Side-chain replacements in a minibinder against an SRCR domain

The target is an SRCR domain-containing protein from Deuterostomia, and its sequence may represent only one domain.

Target sequence: MQHTVILLTVRLVGGQASNEGRIEVYHDGQWGTVCDDYWDDNDASVICRQLGFGSSGTAFGSANFGEGSGEIWYDDVACSGHEANIDECGSRGWGIHNCVHGEDAGVFCSTSTGDDPSTV

Starting minibinder sequence: LAGNLSAQDYKEFRKIGARLLKVMSPEEVRREIEKLKQAESFEEILEVAREILRKARERGASPGDLEFIRFAFEKFFRHHGRSFYERYLQ

The two are predicted to dock like this:
């Protein structure tokens, strides 16, 4: 997947390592953030799995990894924890929120023995 | 029910209160929010939510502010496994 290897729809920004940071989601040509309202470890674990870090994530809120800018793409993300991607979780739709960037969500992903998703 | 409400639930109630201040006095907002906090069932919270939306609409809350308030209640109910209550908030 050379040319298409990283059509990432999710990235982590502002962490001290690649396995943590503010969640940003790519949509409509822009990176946007996720609101921390009802953001929990089930949601974080889906992000961490989607990025290939393994099955366990810890949710952070209140812009713990810094405020983003621009759009807030997701609010009230309702993952069961089994989803492969955040867009399989329930939400209100793109850009529909009652939030500010001081509420930007983040994650810390446990690094499993599976390592970085860069190799299969 | 108060023992079952989380800090996140109270955060949503605070957001609702902030929008209600546009059309209600601080004392009236406090009373409405207290009804939510003192409710003994999710059905009672639904009844209070419907009344809040009705009052806000009658007092000229904008469509956007009504949607904001409705959305906060919908998040609350979905979080507590009562997403089907959303249809009664229209």
């Amino acid at each position: 997947m050379q040319h298409t290897v990283i059509l990432l729809t999710v990235r982590l920004v502002g962490g001290q390592a690649s396995n943590e940071g503010r969640i940003e989601v790519y949509h409509d040509g822009q990176w946007g953030t996720v609101c921390d309202d009802y953001w929990d470890d089930n949601d974080a674990s889906v992000i961490c799995r989607q990025l290939g870090f393994g099955s366990s994530g810890t949710a952070f809120g209140s812009a713990n990894f810094g405020e983003g800018s621009g759009e807030i793409w997701y609010d009230d993300v309702a993952c069961s924890g089994h989803e492969a991607n955040i867009d399989e979780c329930g939400s209100r739709g793109w850009g529909i929120h009652n939030c500010v960037h001081g509420e930007d969500a983040g994650v810390f992903c446990s690094t499993s023995t599976g390592d970085d998703p860069s190799t299969v | 029910l108060a023992g079952n409400l989380s800090a996140q639930d109270y955060k949503e109630f605070r957001k609702i209160g902030a929008r209600l201040l546009k059309v209600m006095s601080p004392e009236e907002v406090r009373r409405e929010i207290e009804k939510l906090k003192q409710a003994e069932s999710f059905e009672e919270i639904l009844e209070v939510a419907r009344e809040i939306l009705r009052k806000a609409r009658e007092r000229g809350a904008s469509p956007g502010d009504l949607e904001f308030i409705r959305f906060a209640f919908e998040k609350f109910f979905r979080h507590h496994g009562r997403s089907f209550y959303e249809r009664y908030l229209q």

All structures and effects described here are computed predictions, plausible but unverified by experiment.

1. The first variant makes the replacement K11E in helix 1 of the binder, where the lysine forms salt bridges with the target's loop residues D36, D37 and E103. Binding with K11E is predicted to worsen, and the starting sequence remains the working design. The model finds no reliable placement for the variant, probably because a carboxylate now faces an acidic cluster that the lysine complemented.

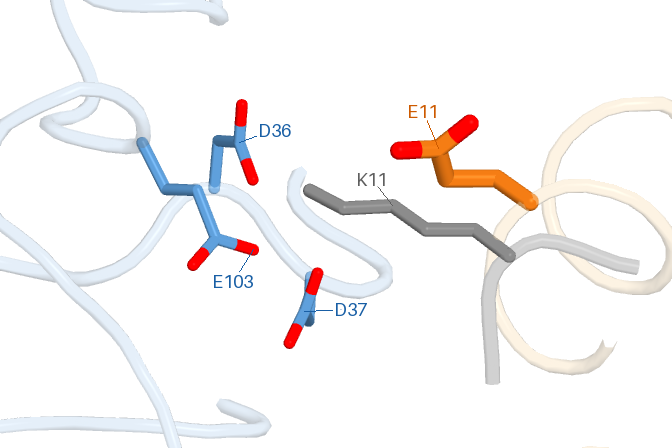
K11E beside target D36, D37 and E103, with the old side chain in gray, the new one in orange and target residues in blue. Each close-up shows one of several predicted models, with close polar atoms joined by dashes; the text follows the consensus of the predictions, so the two can differ.

2. F71L, in helix 4, replaces a phenylalanine that rests against target R92, I96, H97 and N98. Judged against the working design, it confers improved predicted binding and is carried forward. The leucine still lies against I96, H97 and N98 but does not reach R92. The contacts alone do not explain the gain, though a smaller hydrophobic side chain may fit this loop more comfortably.

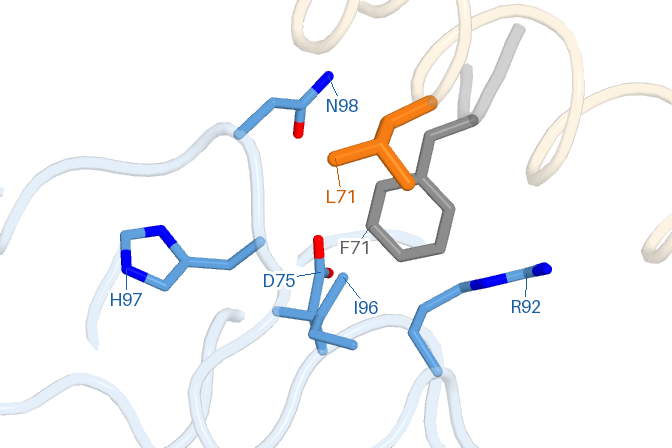
F71L with target D75, R92, I96, H97 and N98.

3. Also in helix 4, F68 packs against target N98 and makes a backbone hydrogen bond with it. Given F68N, the model expects diminished binding, so the working design stands. The asparagine still touches N98, but the hydrogen bond disappears, as do the contact of binder Q8 with target D37 and the salt bridge of binder E86 with target R92. A small polar side chain may support this region less well than a hydrophobic one.

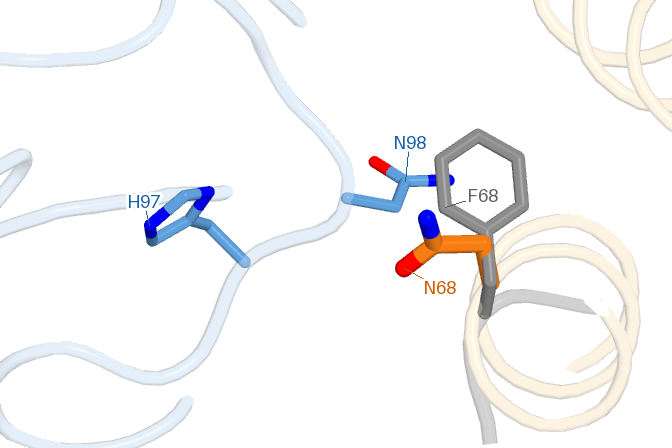
F68N with target H97 and N98.

4. E74Y removes a helix 4 glutamate that forms a salt bridge with target R92. The replacement is expected to leave the strength of the complex about the same and is not adopted. The tyrosine lies against R92, and binder R78 is no longer close to that like charge. Either these changes offset the lost salt bridge, or the bridge contributes little.

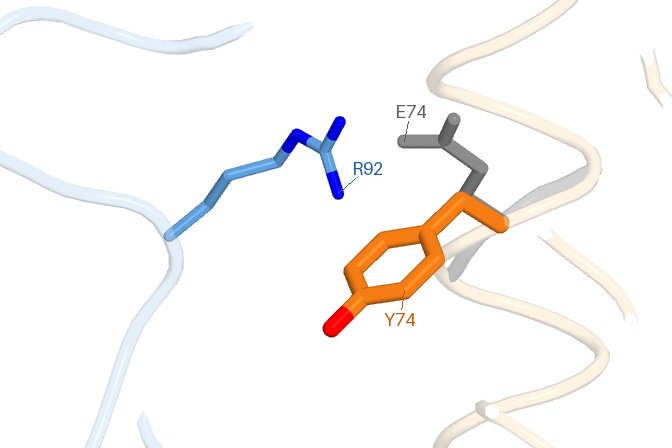
E74Y with target R92.

5. K75, in helix 4, forms salt bridges with target D37 and D75, lies against Y38 and D76, and hydrogen-bonds to N98. After K75V, the interface is predicted to be far less stable, and the lysine stays. No dependable bound structure emerges. Valine is short, branched and uncharged, so it presumably cannot reach or satisfy the polar groups that the lysine draws together.

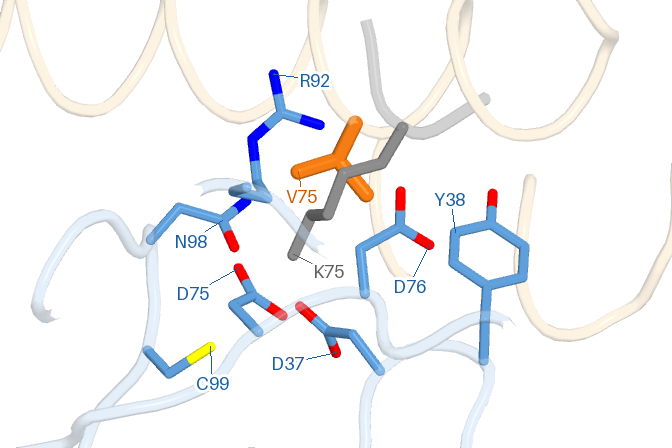
K75V with target D37, Y38, D75, D76, R92, N98 and C99.

6. E12K reverses the charge of a helix 1 glutamate that touches target Y38 and sits close to the similarly charged D37. Binding is predicted to worsen greatly, and the variant is discarded. The model cannot position it with confidence, although lysine might seem a natural partner for D37. One possibility is that binder K11, K15 and K75 already engage that aspartate, and a further long cation crowds and repels them.

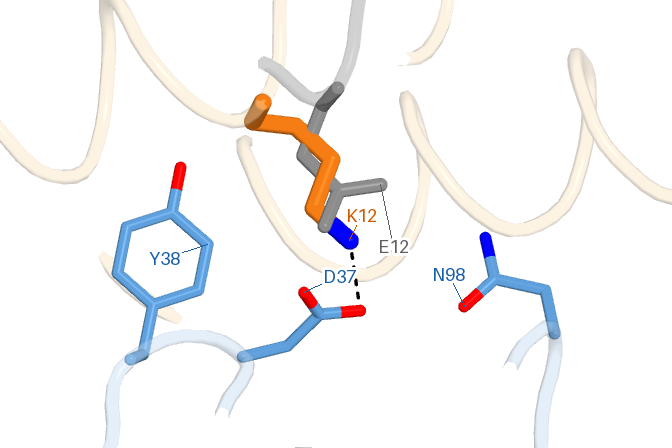
E12K with target D37, Y38 and N98.

7. R78, in helix 4, forms a salt bridge with target D76 and hydrogen-bonds to the backbones of D76 and S91, while lying near the positive R92. Relative to the working design, R78M confers diminished predicted binding and is set aside. The methionine rests against D76 and R92 without any of those polar bonds, which suggests that they outweigh the cost of having two arginines close together.

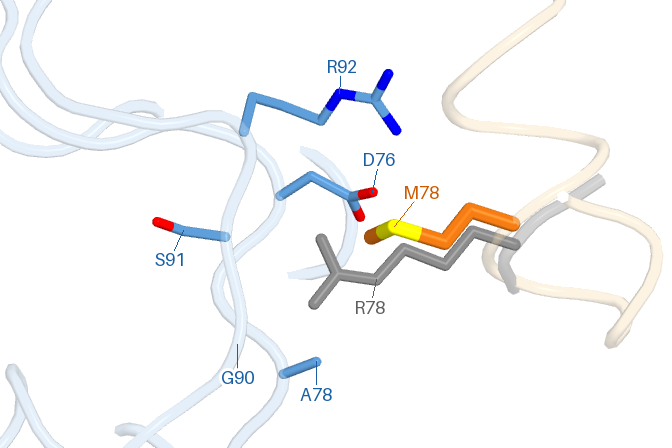
R78M with target D76, A78, G90, S91 and R92.

8. K15, in helix 1, pairs with target D37 and E103 and hydrogen-bonds to both the side chain and the backbone of N98. Given K15M, the model expects greatly diminished binding, and the lysine is kept. The variant has no well-defined position on the target. Methionine approximates the length of lysine, so the missing charge and hydrogen-bond donor are the likely cause.

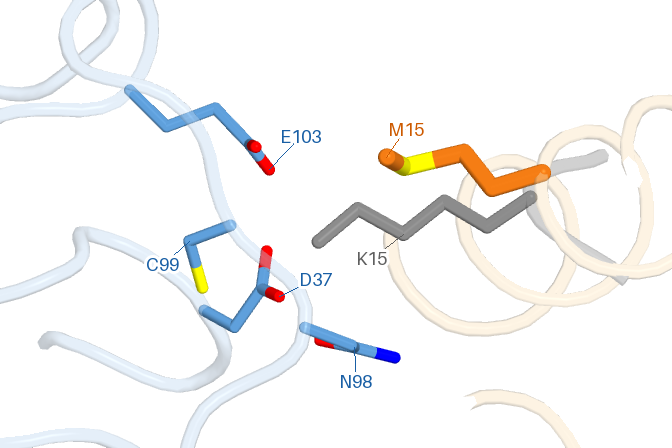
K15M, with the variant superimposed on the earlier design's pose, beside target D37, N98, C99 and E103.

9. R78E puts a negative charge in place of the helix 4 arginine that bonds to target D76 and S91. It is expected to weaken the complex and is not retained. The glutamate gains a salt bridge with target R92 but gives up D76 and S91. Elsewhere, binder D9 and E12 lose hold of target Y38, and binder L71 leaves target I96. Pairing with D76 appears more useful here than pairing with R92.

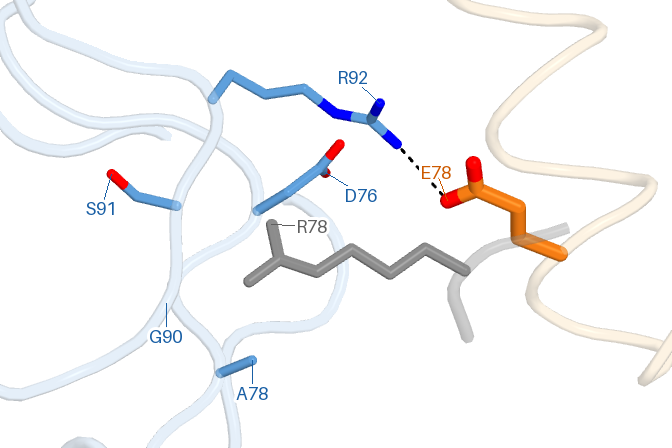
R78E with target D76, A78, G90, S91 and R92.

10. E12R returns to the helix 1 glutamate beside target D37 and Y38. The resulting interface is predicted to be far less stable, so the working design is unchanged. As with lysine, no trustworthy arrangement of the complex is found. The agreement suggests that a long, positive side chain is unsuitable here despite the nearby aspartate.

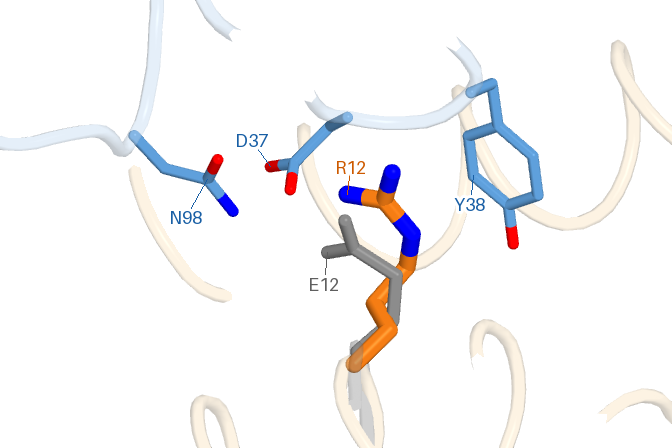
E12R, with the variant superimposed on the earlier design's pose, beside target D37, Y38 and N98.

11. E86A shortens a helix 5 glutamate that forms a salt bridge with target R92. Predicted binding worsens, and the glutamate stays. The alanine makes no lasting contact with the target, and although binder K75 now packs against target D37, this apparently does not make up for the lost charge pair.

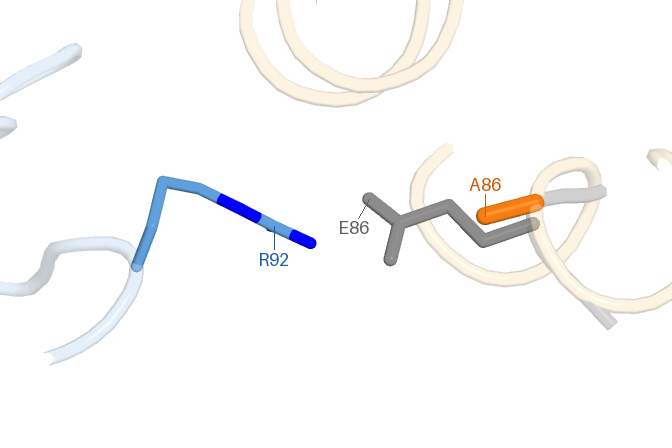
E86A with target R92.

12. K15R preserves the charge of the helix 1 lysine that engages target D37, E103 and N98. Compared with the working design, it confers diminished predicted binding and is dropped. The arginine keeps the salt bridges and the bond to the N98 backbone, and binder K75 gains packing on target D37. The hydrogen bond to the N98 side chain, however, becomes a simple contact. The broad guanidinium group probably fits less precisely than the compact amine of lysine.

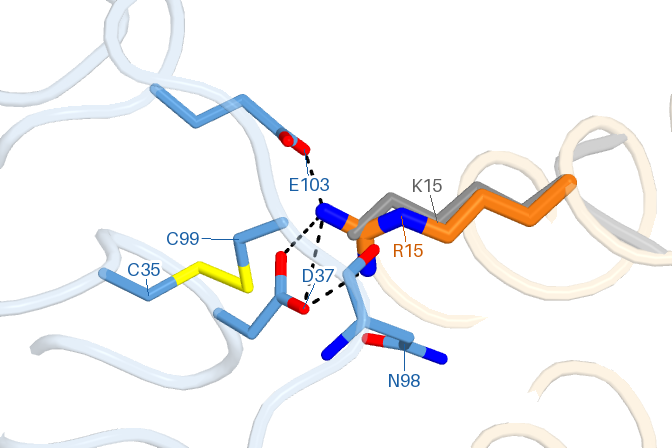
K15R with target C35, D37, N98, C99 and E103.

13. K15L introduces a branched hydrocarbon at the same site among target D37, E103 and N98. With this replacement, the model expects greatly diminished binding, and K15 again remains. No credible bound position is obtained. Taken with methionine and arginine, leucine suggests that positive charge is the main requirement here and that shape refines the fit.

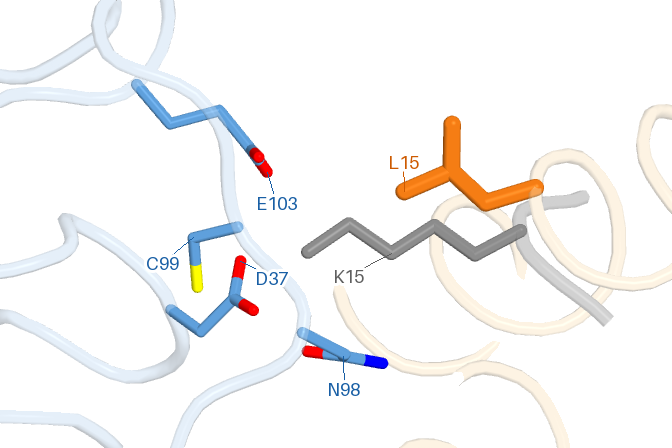
K15L with target D37, N98, C99 and E103.

14. F68L replaces the helix 4 phenylalanine that touches target N98 and shares a backbone hydrogen bond with it. The complex is expected to be about as strong as before, so the working design keeps F68. The leucine retains the packing without the hydrogen bond, while binder L71 and K75 settle against target R92 and D37, respectively. Hydrophobic bulk seems to matter more than the aromatic ring or that bond.

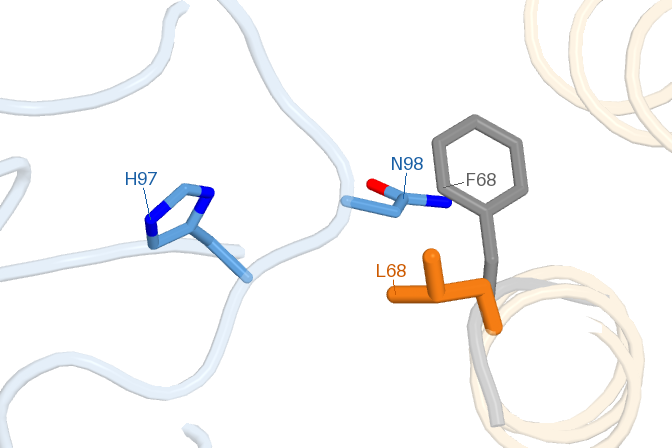
F68L with target H97 and N98.

15. D9, in helix 1, hydrogen-bonds to target Y38. After D9Q, the interface is plausibly less stable according to the model, and the aspartate is retained. The glutamine only grazes Y38, and binder K75 loses its packing against target D75. A short carboxylate is probably better placed to accept a hydrogen bond from the tyrosine than a longer, neutral amide.

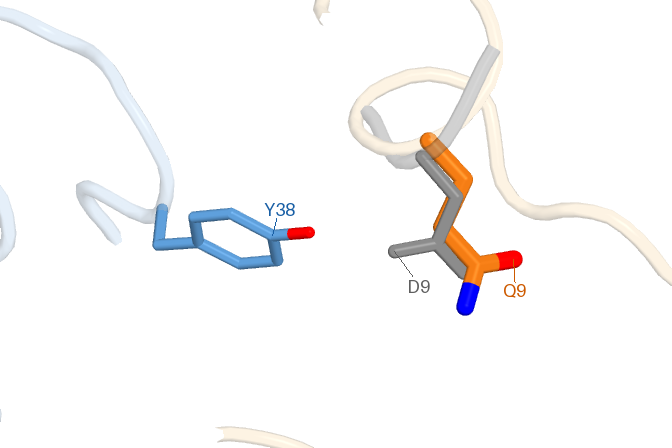
D9Q with target Y38.

16. F68E places a carboxylate where the helix 4 phenylalanine meets target N98. Binding is predicted to worsen, and the variant is not kept. The glutamate touches N98 without the backbone hydrogen bond. Binder L71 and K75 gain the same contacts as with F68L, but binder E86 loses its salt bridge to target R92. Both polar replacements of F68 lose this bridge, which may be part of their cost.

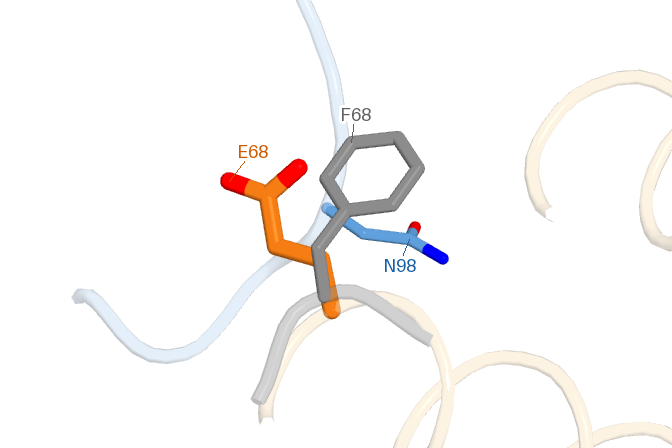
F68E with target N98.

17. E74R reverses the charge of the helix 4 glutamate paired with target R92. Judged against the working design, it confers improved predicted binding and joins F71L. The arginine trades the salt bridge for a backbone hydrogen bond with R92, and binder L71, K75 and R78 gain packing against target R92, D37 and A78, respectively. The first two of these contacts also appear in variants that bring no gain. The new hydrogen bond, or a better charge match to this largely acidic surface, is a likelier explanation.

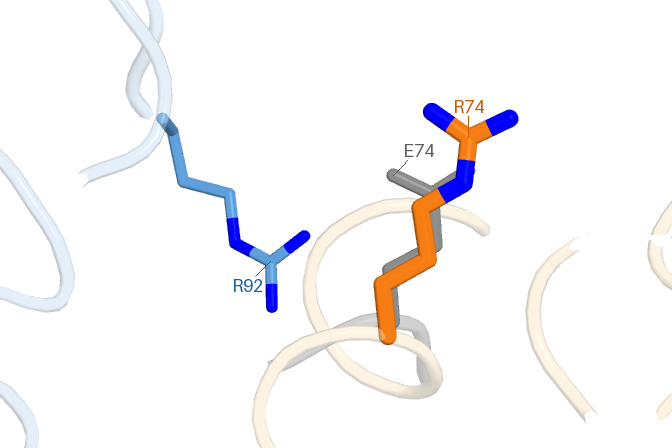
E74R with target R92.

18. E12Q substitutes an amide for the helix 1 carboxylate that touches target Y38 and lies close to D37. Given E12Q, the model expects improved binding, and the replacement enters the working design. The glutamine keeps the Y38 contact and hydrogen-bonds to D37, while binder Q8 exchanges its hydrogen bond with D37 for one with the Y38 backbone. A neutral donor probably relieves the repulsion without the extra length and positive charge of lysine or arginine.

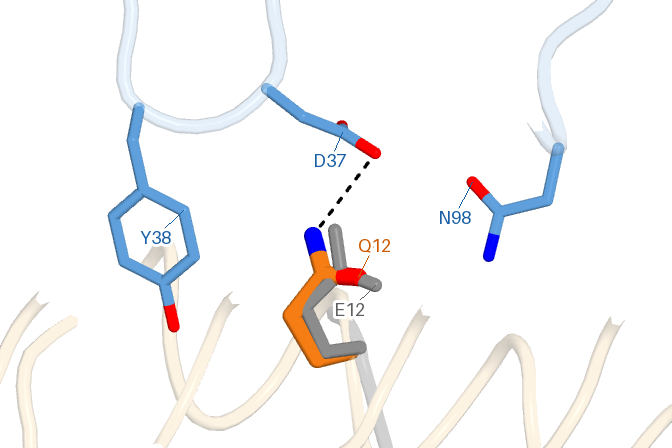
E12Q with target D37, Y38 and N98.

The best design overall combines F71L, E74R and E12Q. It is predicted to bind far better than the starting design, and its interface is modelled with confidence.

Final sequence: LAGNLSAQDYKQFRKIGARLLKVMSPEEVRREIEKLKQAESFEEILEVAREILRKARERGASPGDLEFIRLAFRKFFRHHGRSFYERYLQ

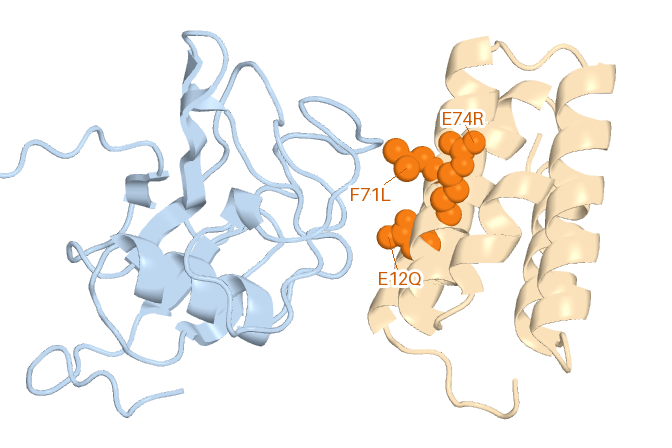
The final complex, with the target in pale blue, the binder in pale orange and the side chains that differ from the start as orange spheres.

Against this target, the predictions favor a binder whose helices 1 and 4 present lysines to the acidic loops. Binder K11 meets target D36, D37 and E103, K15 meets D37, E103 and N98, and K75 meets D37, D75 and N98. Every tested replacement of these lysines lowers predicted binding, most severely the hydrophobic ones at 15 and 75, and even arginine falls short at 15. The preference for positive charge does not extend to binder position 12, where neutral glutamine is favored and lysine and arginine are best avoided. Nearby, binder position 9 favors aspartate over glutamine for bonding to target Y38.

The target loop around I96, H97 and N98 favors hydrophobic partners, with leucine preferred to phenylalanine at binder position 71, and either suitable at 68, where asparagine and glutamate are disfavored. Around target R92, the predictions favor binder R74 for a backbone hydrogen bond, R78 for pairing with target D76, and E86 for a salt bridge to R92 itself. They argue against removing the charge at 78 or 86, and against turning position 78 acidic simply to give R92 another partner.